Nanobody variants against the Msr2443 protein

The site on the Msr2443 protein posed a mixed chemical problem. Its helices and loops placed acidic side chains, amides and exposed backbone beside hydrophobic residues, so a binder had to cover nonpolar surface without leaving buried polar groups unpaired. Every structure and change in binding described here was computed, and none was measured in the laboratory.

Target sequence: MVSEPTVADATNRIYESLQADNADLDAHIATLKAALAREGLKQAVFDPARLAQNNRSGRKLMQAYFRQRGVTVKYSAS

Starting nanobody (VHH): QVQLVESGGALVQPGGSLRLSCAASGFTFSSTNMRWYRQAPGKEREWVAGILAGSGFTSYEDSVKGRFTISRDDARNTVYLQMNSLKPEDTAVYYCAATDKDYGLFYPEHGYWGQGTQVTVSS

The two are predicted to dock like this:
């Protein structure tokens, strides 16, 4: 399959990476950034219930880490 | 005192199935994320599957997707790994690991490990 990853595809890979000790996380963030641009989106939305570290400090660190790589993260209501 | 005790490893033929169990004690299991790792001879330990506390959300390494299923039983403090369609490359010592839900993104290697159970898939 040779298709460009969607925002949903890249988001799912990030959930997996976070459970897998951040395996390839930076590459997945770059993929997410490209997908956001292709889909005309300015923000990536994550479900907090799927995050391996779902607490205030973890969510803040995730937002900061992604912002440094050009991705603005928001969290859905759960 | 935290304990993780894996069981269920065996010698099986390719295409066979095994179910691994990990009995946990010494911590609040229902609030703890659980994972399975494996380590083949001469290789680094690799993540296989994970299951989150609370939500029960599961994730799998690509090579085991569709063949392995992680599950948990909070009443029995036990996490399981159902392994189907086993291949020789699945041969490894399998470890369960406990990681508190307060550890993760930027502190990934904080938790406890079992002693492992040997799975051998021989042709």
């Amino acid at each position: 399959m040779v298709s460009e990853p969607t925002v949903a595809d890249a988001t799912n890979r990030i959930y997996e990476s976070l459970q897998a000790d951040n395996a390839d996380l930076d590459a997945h963030i770059a993929t997410l950034k490209a997908a956001l641009a292709r889909e005309g989106l300015k923000q990536a939305v994550f479900d907090p219930a799927r995050l391996a570290q779902n607490n205030r400090s973890g969510r803040k660190l995730m937002q900061a880490y992604f912002r440094q790589r050009g991705v603005t993260v928001k969290y859905s209501a759960s | 005192q935290v304990q993780l005790v894996e069981s269920g490893g065996a010698l099986v033929q390719p295409g066979g199935s095994l179910r691994l169990s990990c009995a946990a004690s010494g911590f609040t299991f229902s609030s703890t994320n659980m994972r399975w790792y494996r380590q083949a001879p001469g290789k680094e330990r690799e993540w296989v599957a994970g299951i989150l506390a609370g939500s029960g959300f599961t994730s799998y390494e690509d090579s085991v997707k569709g063949r392995f299923t992680i599950s948990r039983d909070d009443a029995r403090n036990t996490v399981y790994l159902q392994m189907n369609s086993l291949k020789p490359e699945d041969t490894a010592v399998y470890y369960c690991a406990a990681t508190d839900k307060d550890y993760g993104l930027f502190y990934p290697e904080h938790g406890y490990w079992g002693q492992g159970t040997q799975v051998t898939v021989s042709s």

Numbering is sequential along each chain and follows no antibody scheme. All mutations were in the binder, and each variant was compared with its parent, the best design up to that point.

Lys101→Arg + Tyr103→Thr changed two CDR3 residues at the edge of the interface. Lys101 grazed target Ala52, Gln53 and Asn55, and Tyr103 grazed Gln53. Predicted affinity was lower, and the variant could not be placed reliably. Such light contacts did not explain the loss.

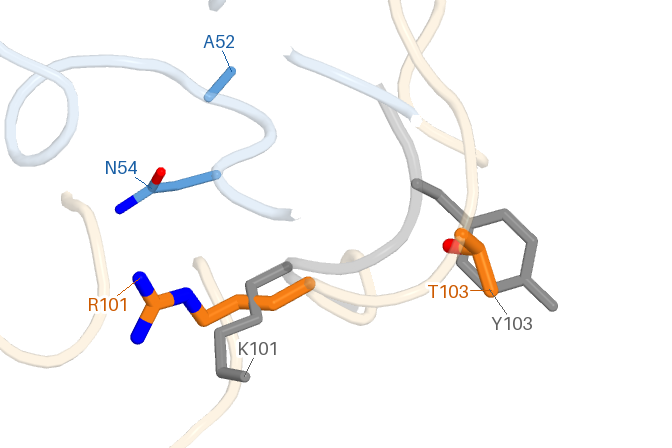
Lys101→Arg + Tyr103→Thr near target Ala52 and Asn54, with old side chains gray, new ones orange and target residues blue. Here and below, any dashes link polar atoms that lie close in one sampled model; some don't hold up in repeat predictions, and the text doesn't count them.

Ser55→Met + Phe106→Met replaced a CDR2 serine that hydrogen-bonded to the backbone of target Ala49 and a CDR3 ring that rested against target Leu61 and Tyr65. The pair was computed to be strongly unfavorable and gave no dependable complex. Methionine has neither a hydroxyl nor a flat, rigid face, so either substitution could have been responsible.

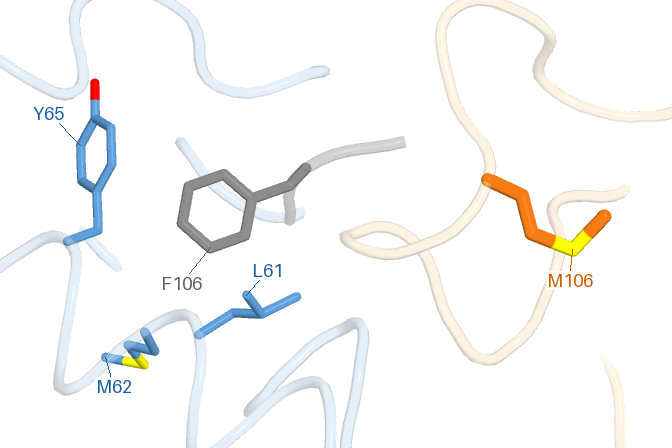
Phe106→Met, laid onto the parent's pose, with target Leu61, Met62 and Tyr65.

In Ser59→Gly + Tyr103→His + Gly104→Ala, the CDR2 serine had contacted target Glu16 and hydrogen-bonded to Gln19, while both CDR3 residues brushed target Gln53. Predicted affinity fell, and the binding mode was uncertain. Adding one glycine and removing another may have changed the backbone shapes these loops preferred.

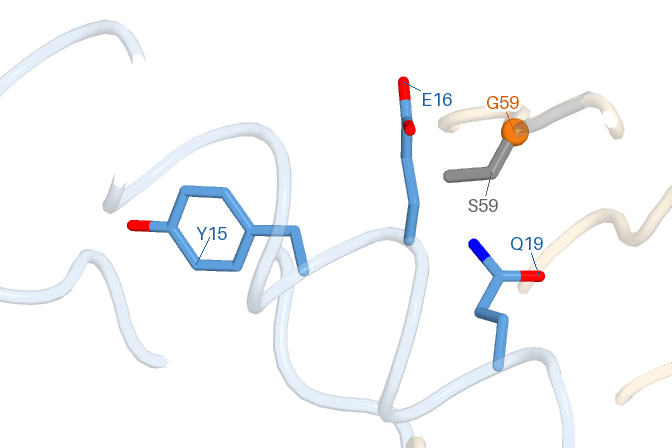
Ser59→Gly, overlaid on the parent's pose, with target Tyr15, Glu16 and Gln19.

Phe57→Tyr + Asp100→Ser + Leu105→Ile altered CDR2 and CDR3. Phe57 lay against target Tyr15 and Arg50, and Asp100 had no steady partner. Leu105 touched target Leu18 and Met62 while its backbone bonded to Asn22 and Gln53. The combination was computed to be unfavorable, with no trustworthy pose. An added hydroxyl or a shifted branch might have disturbed packing, but the effects could not be separated.

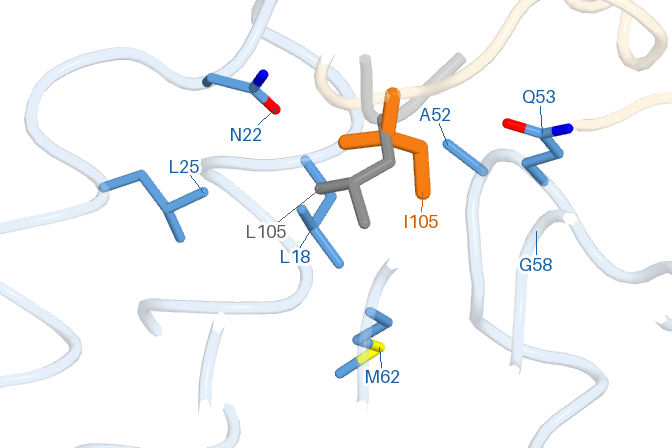
Leu105→Ile among target Leu18, Asn22, Gln53 and Met62.

Leu105→Ser alone removed the side chain that reached target Leu18 and Met62. Predicted affinity was lower, and no clear pose emerged. In this parent, the leucine's hydrophobic contact probably helped seat CDR3.

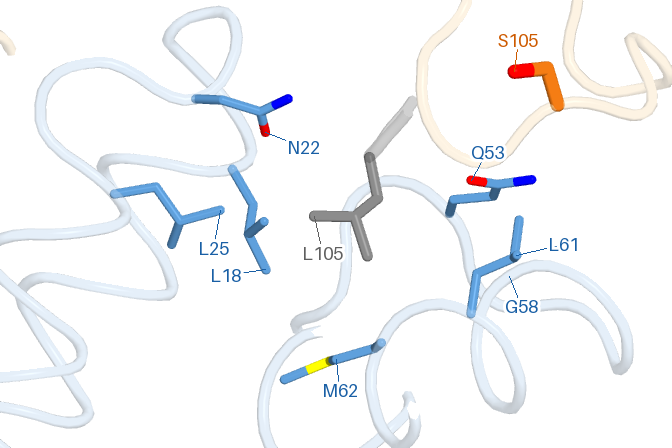
Leu105→Ser, laid onto the parent's pose, near target Leu18, Asn22, Gln53 and Met62.

Gly50→Leu + Phe106→Leu changed a CDR2 glycine that skimmed target Gln19 and the ring beside target Leu61 and Tyr65. Predicted affinity dropped sharply, leaving the complex poorly defined. Leucine may have crowded position 50 or been a poor substitute for the ring. Both variants lacking Phe106 fared badly, although each carried a second mutation.

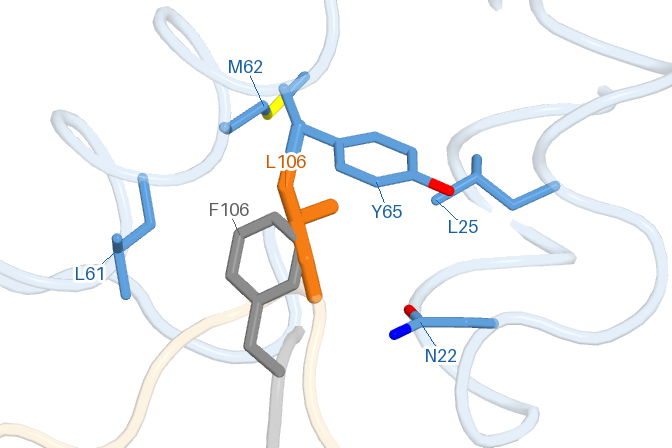
Phe106→Leu with target Asn22, Leu25, Leu61, Met62 and Tyr65.

Tyr103→Ser + Gly111→Lys, still on the starting design, replaced a CDR3 tyrosine that grazed target Gln53 and a glycine with no lasting contact. Predicted affinity was much higher, and this variant became the parent. Ser103 remained marginal, whereas Lys111 formed a salt bridge with target Asp21, already held by binder Arg35 and Tyr37. The new positive charge was the likelier cause, perhaps also offsetting binder Glu109 near that aspartate, but neither mutation was tested alone.

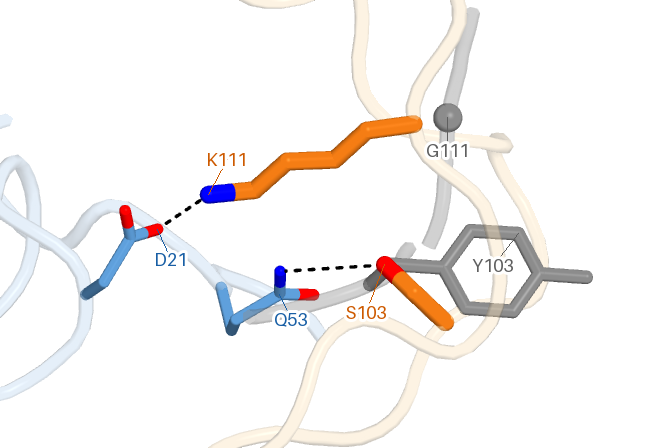
Tyr103→Ser + Gly111→Lys with target Asp21 and Gln53.

Leu105→Ser was then made in the new parent, where the leucine leaned on target Met62. Predicted affinity was about the same, and the parent was kept. The backbones of binder Ser105 and Phe106 bonded to target Gln53, and binder Leu52 gained contact with target Leu51. These contacts may have compensated, or a loop tethered by Lys111 may have depended less on the leucine.

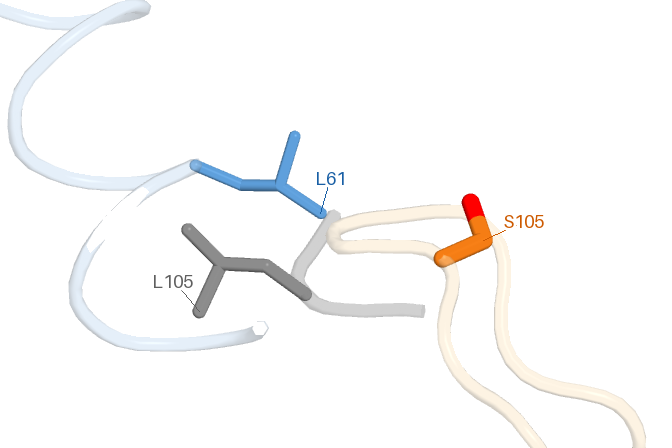
Leu105→Ser near target Leu61, with the parent laid onto the new pose.

Phe57→Glu put a carboxylate in place of the CDR2 ring lying against target Tyr15 and Arg50. This single mutation was computed to be strongly unfavorable, and no reliable pose remained. Although glutamate can pair with arginine, this spot seemed to need the broad nonpolar face of a ring.

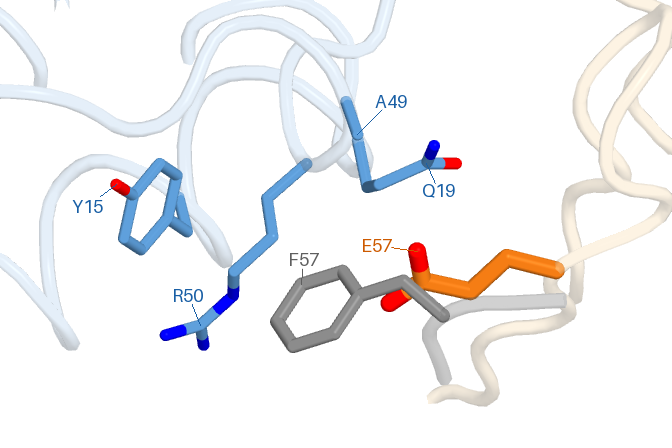
Phe57→Glu with target Tyr15, Gln19, Ala49 and Arg50.

Ile51→Leu + Lys111→Arg exchanged a CDR2 residue whose backbone bonded to target Gln19 and the lysine paired with target Asp21. Predicted affinity was far lower, and the binder's placement was unresolved. Different branching could have shifted the CDR2 backbone, or arginine's larger head could have fitted poorly despite keeping the charge.

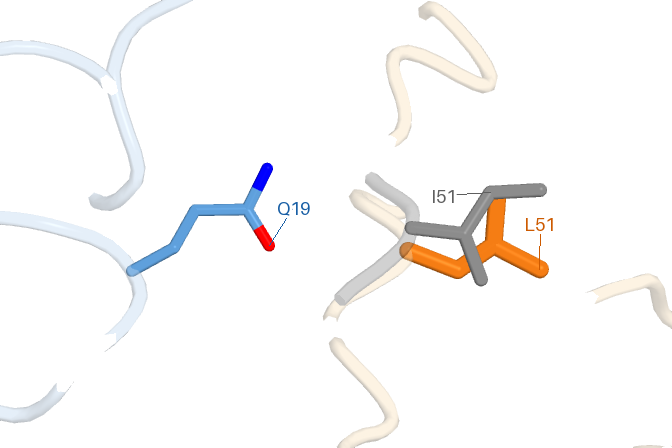
Ile51→Leu beside target Gln19.

Phe57→Gln + Tyr107→Asn replaced the ring on target Tyr15 and Arg50 and a CDR3 tyrosine with no steady contact. The result was computed to be highly unfavorable, without a credible pose. Together with the glutamate variant, this suggested that losing the ring was costly regardless of charge, though Asn107 may have contributed.

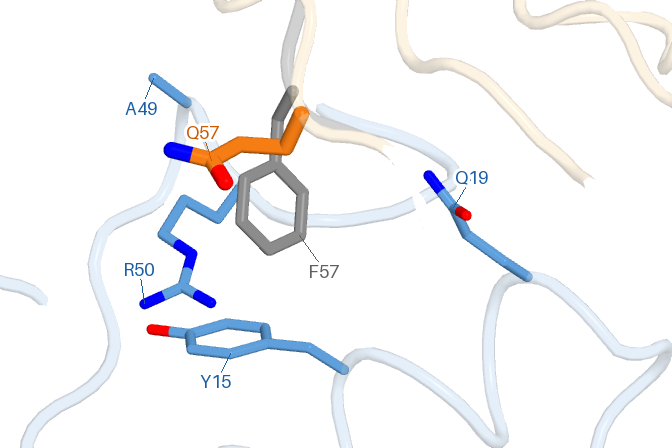
Phe57→Gln with target Tyr15, Gln19, Ala49 and Arg50.

Thr99→Leu + Gly104→Asn + Leu105→Ser lay wholly in CDR3. Thr99 had no regular partner, Gly104 brushed target Gln53, and Leu105 touched target Met62. Predicted affinity rose, and all three mutations were carried forward. Leu99 made no steady contact, Asn104 grazed target Ser57 and Leu61, and Ser105 grazed target Gln53 and Leu61. Elsewhere, binder Arg35 and Leu52 gained packing against target Gln19 and Leu51, respectively. Since Ser105 alone had been neutral in this parent, the gain probably involved position 99 or 104, perhaps through loop shape.

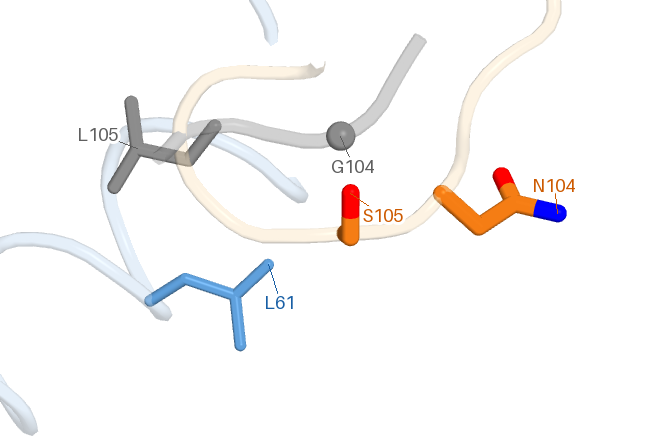
Gly104→Asn + Leu105→Ser near target Leu61, with the parent laid onto the new pose.

Thr32→Tyr + Tyr107→Arg changed a CDR1 residue with no stable target contact and a CDR3 tyrosine that now skimmed target Asn22. The pair was computed to be favorable and joined the parent. Neither new side chain steadily touched the target, so the contacts offered no explanation.

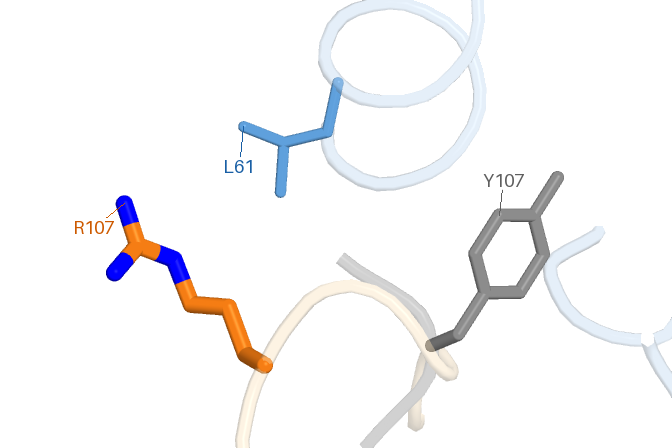
Tyr107→Arg and target Leu61, with the parent overlaid on the new pose.

Arg35→Lys + Asn104→Lys + Ser105→Asn altered CDR1 and CDR3. Arg35 lay against target Gln19, bonded to its backbone and formed a salt bridge with Asp21. In this parent, Asn104 rested on target Gln53 and Gly58, and Ser105 hydrogen-bonded to target Asn22 and Gln53. Predicted affinity was much lower. Lys35 kept the polar interactions but lost the packing, while Lys104 and Asn105 made only glancing contacts. A new backbone bond from binder Phe106 to target Asn22 apparently could not make up for the looser fit.

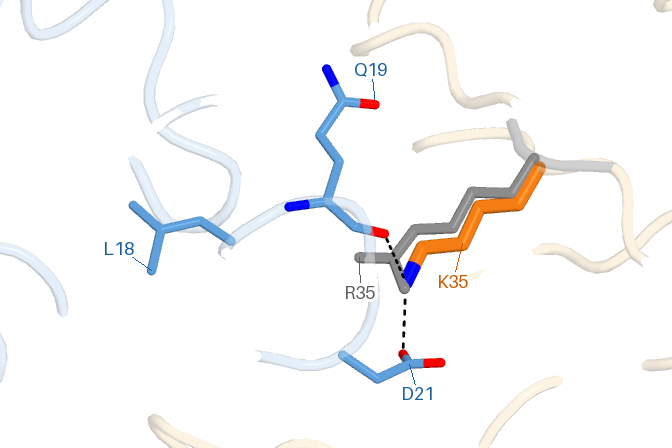
Arg35→Lys with target Leu18, Gln19 and Asp21.

Ser59→Ala removed the hydroxyl from the CDR2 residue that touched target Glu16 and hydrogen-bonded to Gln19. Predicted affinity was higher, and the mutation was kept. Ala59 retained the Glu16 contact without the hydrogen bond, and binder Glu109 no longer sat close to target Asp21. The bond may not have repaid the cost of stripping water from the hydroxyl, and reduced charge repulsion may also have helped.

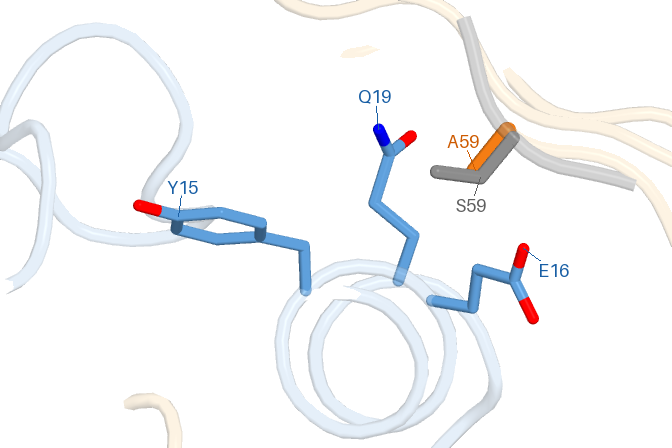
Ser59→Ala with target Tyr15, Glu16 and Gln19.

Thr58→Phe enlarged a CDR2 residue that lightly touched target Gln19. It was computed to be strongly unfavorable. The new ring was just as peripheral, but binder Phe57 lost its backbone bond to target Gln19, and binder Asp102 lost its bonds to target Gln53 and Asn55. The β-branched threonine may have supported a strand geometry that positioned the wider interface.

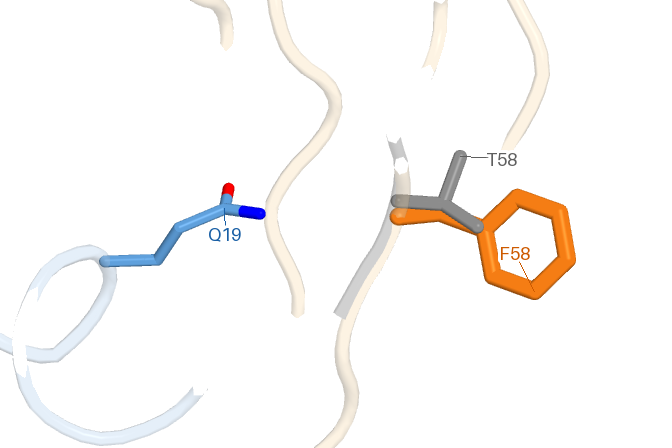
Thr58→Phe beside target Gln19.

The best design overall carried Thr32→Tyr + Ser59→Ala + Thr99→Leu + Tyr103→Ser + Gly104→Asn + Leu105→Ser + Tyr107→Arg + Gly111→Lys. Its predicted affinity was far higher than that of the start, and its interface was modelled with confidence.

Final sequence: QVQLVESGGALVQPGGSLRLSCAASGFTFSSYNMRWYRQAPGKEREWVAGILAGSGFTAYEDSVKGRFTISRDDARNTVYLQMNSLKPEDTAVYYCAALDKDSNSFRPEHKYWGQGTQVTVSS

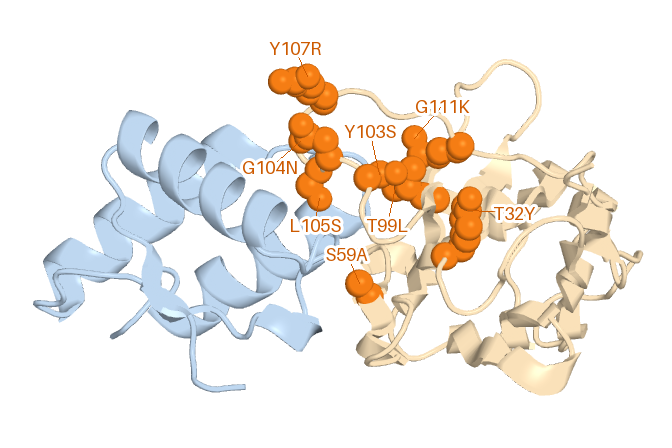
The whole final complex, with the target pale blue, the binder pale orange and side chains that differ from the start as orange spheres.

The predictions favored a binder that gripped target Gln19 and Asp21. Binder Arg35, Tyr37 and Lys111 surrounded the aspartate with positive charge and hydrogen-bond donors, while Trp47 and the backbones of Ile51 and Phe57 bonded to the glutamine. They also favored an aromatic ring on either side: Phe57 against target Tyr15 and Arg50, and, on less direct evidence, Phe106 against target Leu18, Leu25, Leu61, Met62 and Tyr65. Short polar residues at binder positions 33, 55, 102 and 105 supplied further hydrogen bonds, and alanine suited position 59.

The clearest changes to avoid, by the predictions, were a polar replacement for Phe57 and a bulky ring in place of Thr58. Swaps between lysine and arginine at binder positions 35 and 111 appeared only in strongly unfavorable combinations, so they could not be assumed safe. Serine at position 105 was tolerated only once Ser103 and Lys111 were present, a reason to judge each mutation in its own parent.